# Design review: a nanobody against an LTD domain-containing protein from Acidocella

Target sequence: MRIILRSVFLAASLLSGPGLTWAAIGVNADHGAVWQTTKIGETTQGFLEIHNNGTASDVLTGWDCPVAGATTLVDGAGKALTSLTIQPGQSVTLSANGPHLVLQSTHFTVDYGSLVPCSLTFRDAGDVGVYLNAVPAP

Starting nanobody: QVQLQESGGGLVQAGGSLRLSCAASGNTFSTSAMGWYRQAPGKEREFVAAIMTSGITMYADSVKGRFTISRDNAKNTVYLQMNSLKPEDTAVYYCASFKYGYWGQGTQVTVSS

Predicted complex (target, then binder):
Amino acid sequence: MRIILRSVFLAASLLSGPGLTWAAIGVNADHGAVWQTTKIGETTQGFLEIHNNGTASDVLTGWDCPVAGATTLVDGAGKALTSLTIQPGQSVTLSANGPHLVLQSTHFTVDYGSLVPCSLTFRDAGDVGVYLNAVPAP
Amino acid sequence: QVQLQESGGGLVQAGGSLRLSCAASGNTFSTSAMGWYRQAPGKEREFVAAIMTSGITMYADSVKGRFTISRDNAKNTVYLQMNSLKPEDTAVYYCASFKYGYWGQGTQVTVSS
Repeated sequence: MRIILRSVFLAASLLSGPGLTWAAIGVNADHGAVWQTTKIGETTQGFLEIHNNGTASDVLTGWDCPVAGATTLVDGAGKALTSLTIQPGQSVTLSANGPHLVLQSTHFTVDYGSLVPCSLTFRDAGDVGVYLNAVPAP
Repeated sequence: QVQLQESGGGLVQAGGSLRLSCAASGNTFSTSAMGWYRQAPGKEREFVAAIMTSGITMYADSVKGRFTISRDNAKNTVYLQMNSLKPEDTAVYYCASFKYGYWGQGTQVTVSS
């Protein structure tokens, strides 16, 4: 999966060069889900996990799910967020009871079993793709 | 208004390749993420690939490594290069413009064993 950034490496490194490392190891996202919709124009919620496998913090600063007319990141109370810091080694879960995505005014129905492509923008890792699997709303 | 026209489908033997094209008419192609979906008879439409305006590409697991999505904004065209085709790739393939909510009419791909 290209969403799992890898690695390593390259950078190539040099065995004896000034090192470096890397290692931008990446920030990746997985476990995407979105509640299905049945009508065009509905608003729905999106969820995922963000993993920072690197040695420095990174900051989620952007989010876009193109099926939506607008995508927002909100906290558990529904208040809009402008960023989210992910510490080294941290995994952050976007869930209905915490921070999560709101996909407003969807241009297509989000059909059960479909995958919805989204991108996340991180200050240091750049743009990271993730797709959300459409499931029934609880 | 945007119209999408797919082409390049057809009958191909397993292991073969096809390149699908989707030409967009209208004046705002370059501001939309584009994608390909497919639907086999009796099944739900499923995601195949997407290309964002930033250039990020994403693929369903079932096609990763075999299919490549690309776009040419000067020609208002998105492509799907399909290699190593399998019978389970048989479907109608639809181009989608996410920003405007449009589907193309679809192009049939049939992969014989």

All structures and binding effects described here were computed, and none were measured.

## CDR2 and the target's strands

The first candidate, I56R, was a large setback for predicted binding. In the binder's CDR2, Ile56 (numbered sequentially, not by an antibody scheme) had rested against the target's Asp127. Arginine might have paired with that acid, but the complex could no longer be modelled reliably, so no new contacts could be assigned.

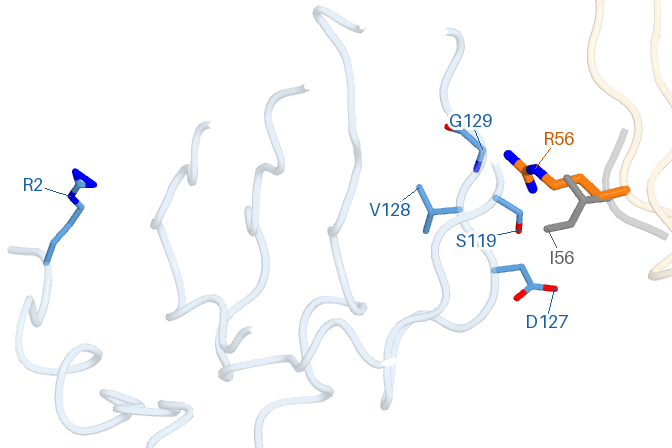
I56R near the target's Ser119 and Asp127, with the old side chain gray, the new one orange and target residues blue. Throughout, dashed lines are the polar contacts of just the one model drawn; the text counts only contacts that most of the models share.

Predicted engagement of the target intensified with I56L, which became the running best. Leu56 lay against the target's Ser119, whereas isoleucine had met Asp127. The two side chains are equally large and nonpolar, so moving the branch one carbon outward probably gave a better fit.

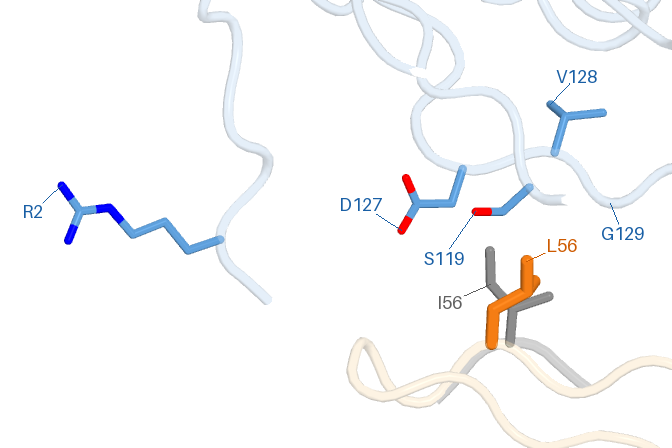
I56L beside the target's Ser119, Asp127 and Gly129.

A50S weakened predicted binding and was dropped. Like alanine, the binder's Ser50 touched the target's Pro117, but the binder's Met58 lost contact with target Cys118. A hydroxyl may be costly against a proline ring, which offers it no hydrogen-bonding partner.

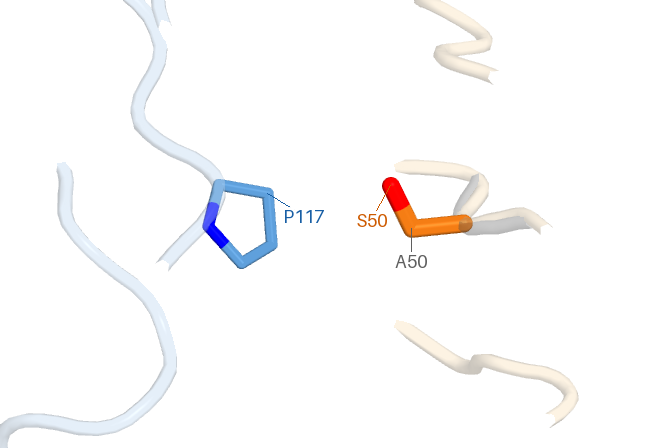
A50S beside the target's Pro117, with the old binder laid onto the new pose.

For M58I, the prediction was enhanced binding, and it joined I56L in the running best. The binder's Met58 had spanned the target's Pro117, Cys118, Gly129, Val130 and Tyr131, while isoleucine kept only the first three. Elsewhere, the binder's Leu56 picked up target Asp127, and a hydrogen bond to target Tyr131 from the binder's Asp61 replaced one from its Tyr59 backbone. Binder Phe47 also left Tyr131. A shorter, stiffer side chain may have let the surfaces settle together more comfortably.

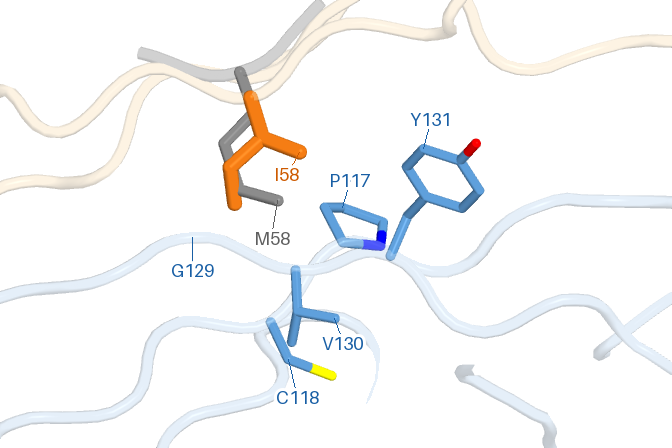
M58I with the target's Pro117, Cys118, Gly129, Val130 and Tyr131.

## The Pro66 and His107 loops and the adjoining strands

The verdict on A33L was sharply reduced predicted binding. Ala33, in the binder's CDR1, had sat against the target's Pro66, and leucine yielded no dependable model of the complex. A space suited to a methyl group probably could not take the added bulk.

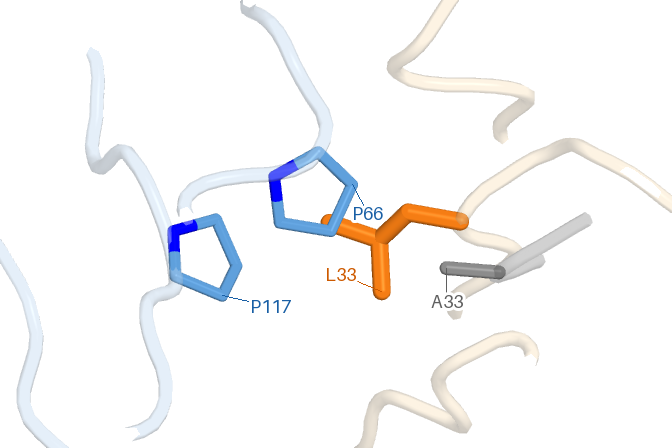
A33L near the target's Pro66 and Pro117.

L56R amounted to a major predicted setback. The binder's Leu56 had contacted the target's Ser119 and Asp127, and arginine again left the binding arrangement uncertain. Having now fared badly in two backgrounds, a long, charged side chain seemed ill suited here despite the nearby acid.

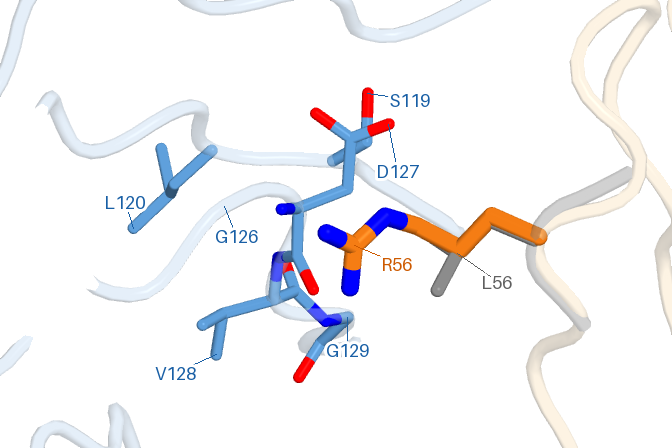
L56R near the target's Ser119 and Asp127, with the variant laid onto the earlier design's pose.

Modelled engagement waned steeply with G101S. Gly101, in the binder's CDR3, had only grazed the target's His107 and Phe108. Serine pressed against both and formed a hydrogen bond to the His107 backbone, so the contacts did not explain the loss. The loop may depend on a backbone shape that glycine adopts most easily.

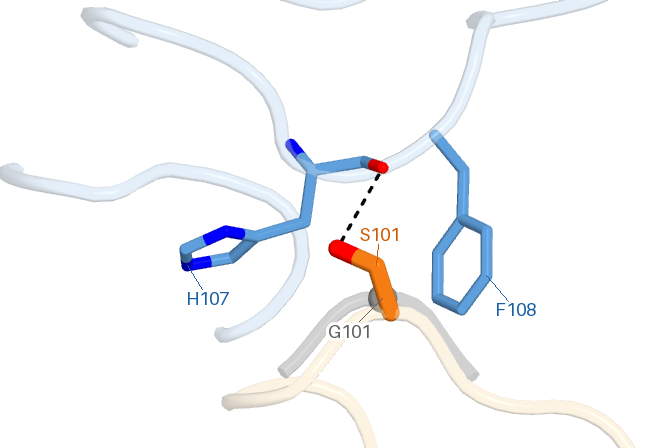
G101S beside the target's His107 and Phe108.

M52R greatly weakened predicted binding. Met52, in the binder's CDR2, had bridged the target's Pro66, Pro117 and Cys118, and the arginine variant could not be placed with confidence. That largely nonpolar patch probably suited methionine's flexible, uncharged chain much better.

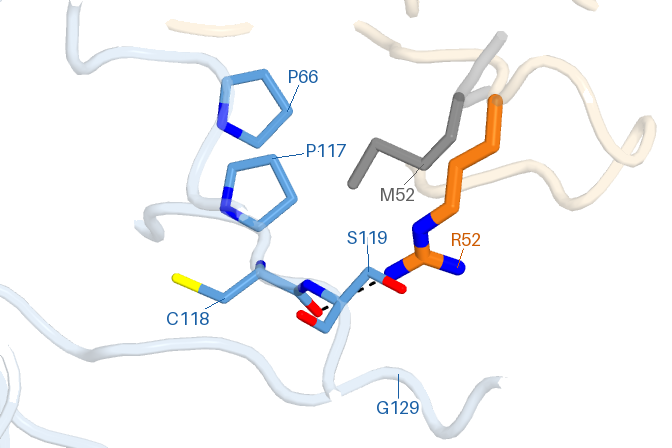
M52R near the target's Pro66, Pro117 and Cys118.

The predicted call on A33I was much poorer binding. The contact between the binder's Ala33 and the target's Pro66 gave way to an unreliable model, as it had with leucine. Changing the branch point did not help, which suggested that size was the obstacle.

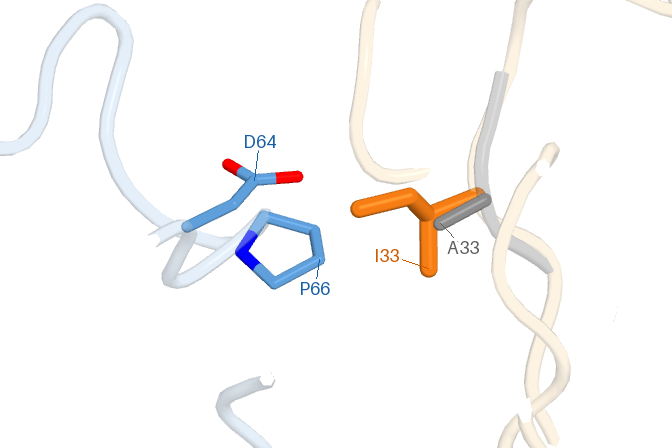
A33I near the target's Asp64 and Pro66, with the variant laid onto the earlier design's pose.

The verdict on L56M was reduced predicted binding. The binder's Met56 kept leucine's contacts with the target's Ser119 and Asp127 and extended to Val128 and Gly129. The wider reach brought no benefit, perhaps because a flexible chain gives up more freedom on binding than compact leucine does.

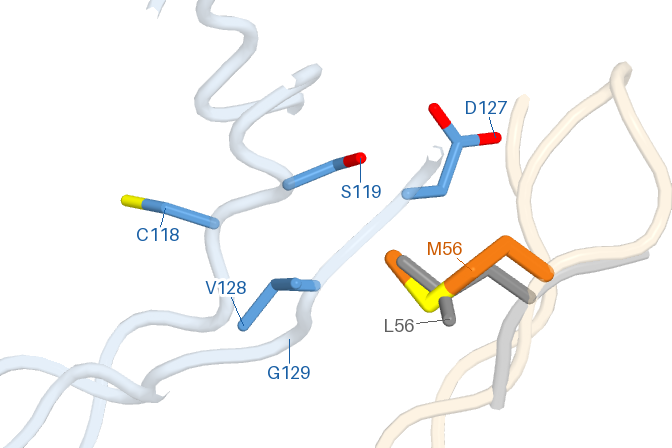
L56M beside the target's Ser119, Asp127, Val128 and Gly129.

G101A was a predicted setback, though a milder one than serine. The binder's Ala101 leaned on the target's His107, where glycine had merely brushed His107 and Phe108. Even a methyl group was unwelcome, consistent with a need for glycine's backbone freedom or minimal size.

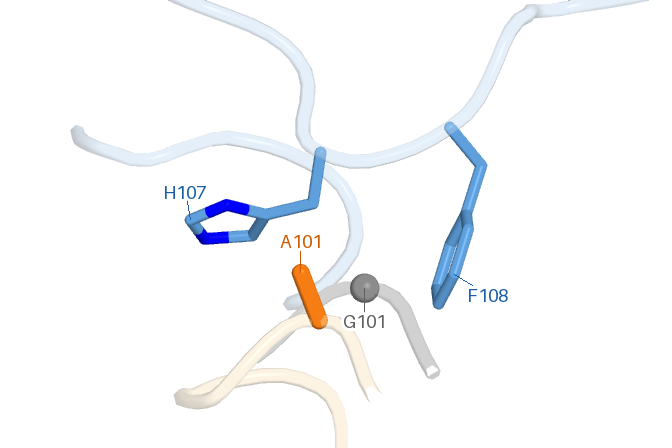
G101A beside the target's His107 and Phe108.

Computed engagement fell away markedly with A33V. The binder's Val33 retained the contact with the target's Pro66, but binder Met52 shifted off target Pro117 and onto Ser119. Two extra carbons may have been enough to disturb the neighbouring packing, in line with the larger residues tried here.

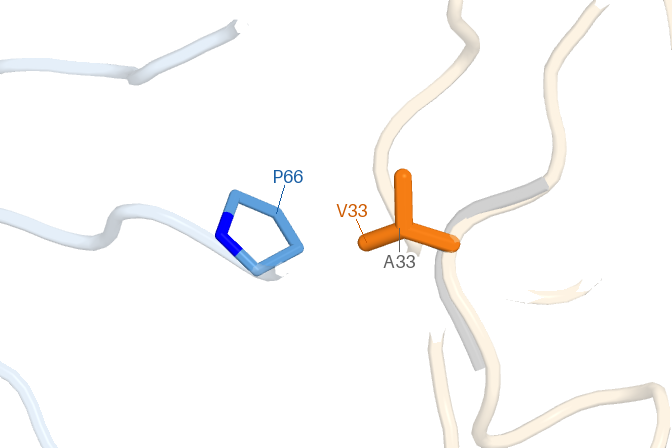
A33V beside the target's Pro66.

M52E severely weakened predicted binding. With glutamate replacing the binder's methionine against the target's Pro66, Pro117 and Cys118, no trustworthy complex emerged. Both signs of charge had now fared badly, suggesting that the loss of well-fitted nonpolar packing mattered more than the sign.

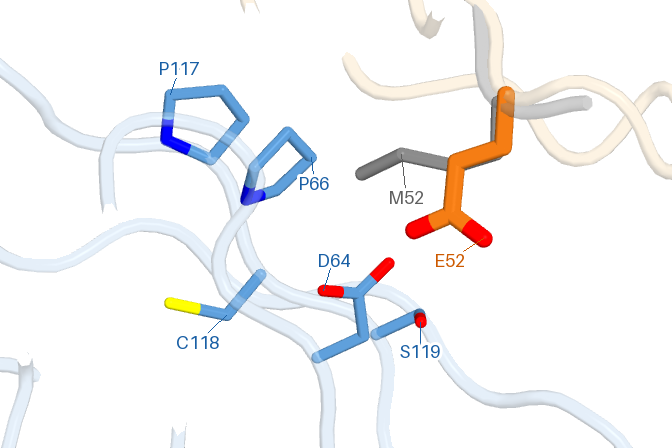
M52E near the target's Asp64, Pro66, Pro117 and Cys118, with the variant laid onto the earlier design's pose.

## CDR3 and CDR2 around Phe108 and Pro117

For K99I, the prediction was reduced binding. The binder's CDR3 residue 99 made only glancing contact with the target's His107 as either lysine or isoleucine, so the contacts gave no explanation. A nonpolar, branched residue may have suited this peripheral loop position less well.

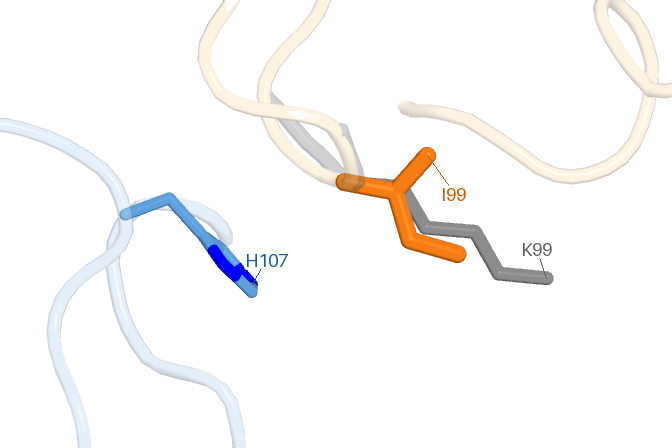
K99I near the target's His107.

The verdict on I58Y was far weaker predicted binding. The binder's Tyr58 still touched the target's Pro117 and Gly129, reached Val130 and Tyr131, and exchanged packing against Cys118 for a hydrogen bond to its backbone. Binder Phe47 and Tyr59 regained their links to target Tyr131, while binder Asp61 lost its hydrogen bond there and binder Leu56 left target Ser119. This partly restored the pattern seen with methionine, suggesting that longer side chains at 58 impose a less favorable seating.

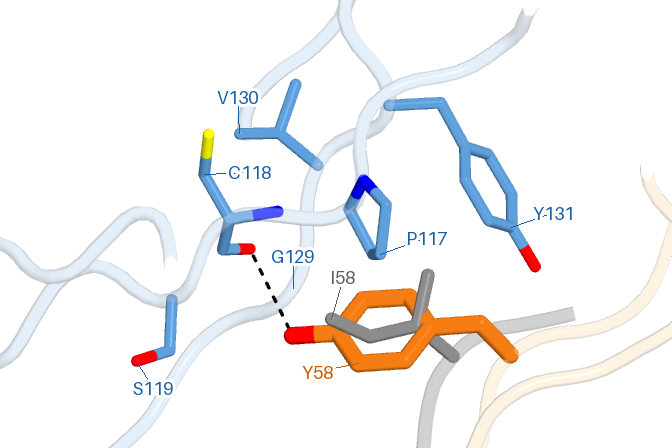
I58Y with the target's Pro117, Cys118, Gly129, Val130 and Tyr131.

Y102F was a neutral change in the predictions, and the running best kept its tyrosine. Either ring at this binder position only skimmed the target's Phe108, so the hydroxyl appeared to contribute little.

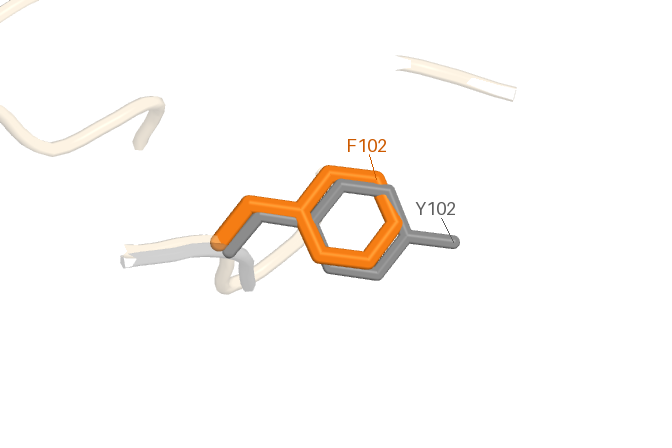
Y102F, with no target residue close enough to be drawn.

Predicted engagement intensified with F98Y, which joined I56L and M58I in the running best. Tyr98, in the binder's CDR3, preserved phenylalanine's contacts with the target's Pro66, Phe108 and Pro117, and binder Met52 added target Ser119. Aromatic faces pack well against proline and phenylalanine rings. No new hydrogen bond to the target appeared, so the gain may have come from a subtle adjustment in fit.

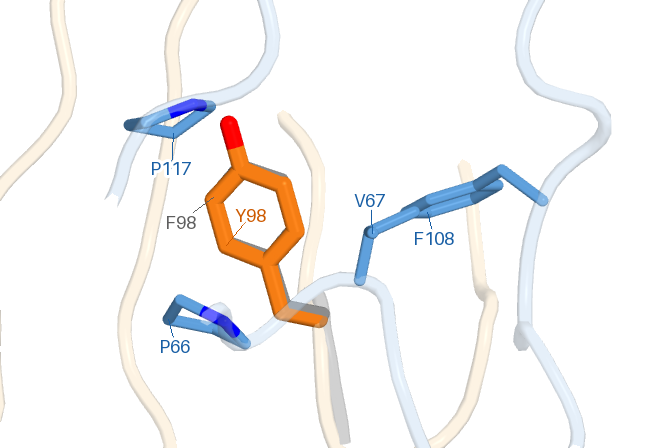
F98Y among the target's Pro66, Val67, Phe108 and Pro117.

M52Y greatly weakened predicted binding. The binder's Met52 had by then contacted the target's Pro66, Pro117, Cys118 and Ser119, and tyrosine left no credible model of the complex. A rigid ring fared as badly as the charged residues, suggesting that this site required methionine's slim shape as well as its nonpolar character.

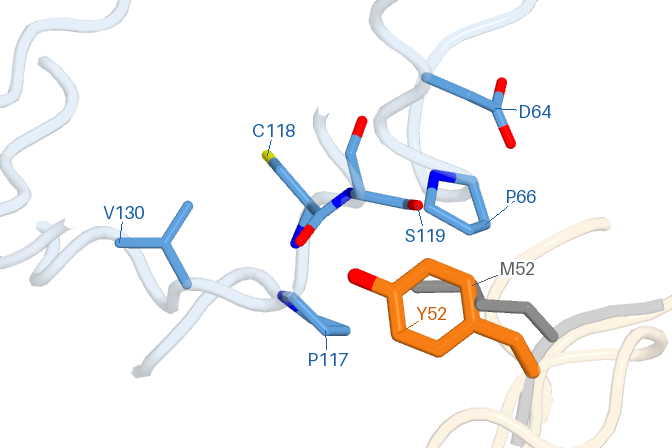
M52Y near the target's Pro66, Pro117, Cys118 and Ser119.

## The interface as a whole

The best design overall carried I56L, M58I and F98Y. It was predicted to bind far better than the starting nanobody, and its interface was modelled with confidence.

Final nanobody: QVQLQESGGGLVQAGGSLRLSCAASGNTFSTSAMGWYRQAPGKEREFVAAIMTSGLTIYADSVKGRFTISRDNAKNTVYLQMNSLKPEDTAVYYCASYKYGYWGQGTQVTVSS

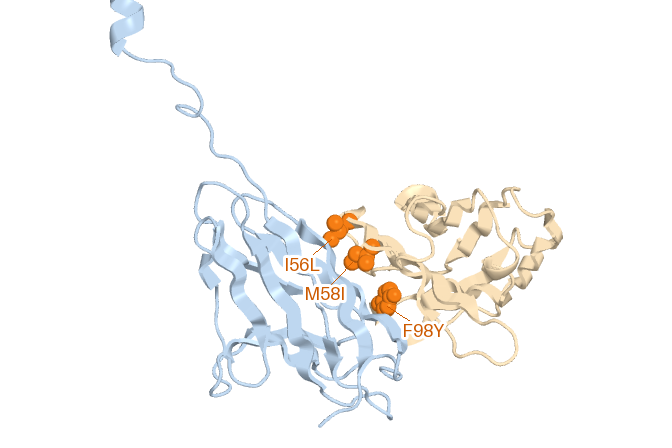
The final complex, with the target pale blue, the binder pale orange and the side chains that differ from the start as orange spheres.

The predictions favored close, mostly nonpolar packing around the target's Pro66, Phe108 and Pro117. On the binder, that meant alanine at 33 against Pro66, alanine at 50 against Pro117, methionine at 52 across both prolines, and an aromatic ring at 98 touching all three, with tyrosine preferred to phenylalanine. Along the target's strands, compact branched side chains did best: leucine at 56 by Ser119, Asp127 and Gly129, and isoleucine at 58 by Pro117, Cys118, Gly129 and Tyr131.

Several binder residues supported the modelled interface but were never varied. Phe47 covered the target's Leu115 and Pro117, Ala96 and Trp103 met its Phe108, and Asp61 hydrogen-bonded to its Tyr131.

The predictions argued against added bulk at binder position 33, a hydroxyl at 50, charge or an aromatic ring at 52, and longer side chains at 56 or 58, including arginine near the target's Asp127. They also favored keeping Gly101 and preferred lysine to isoleucine at 99. Extra contacts and hydrogen bonds were poor guides on their own, and every predicted gain came from a conservative mutation at a position already touching the target.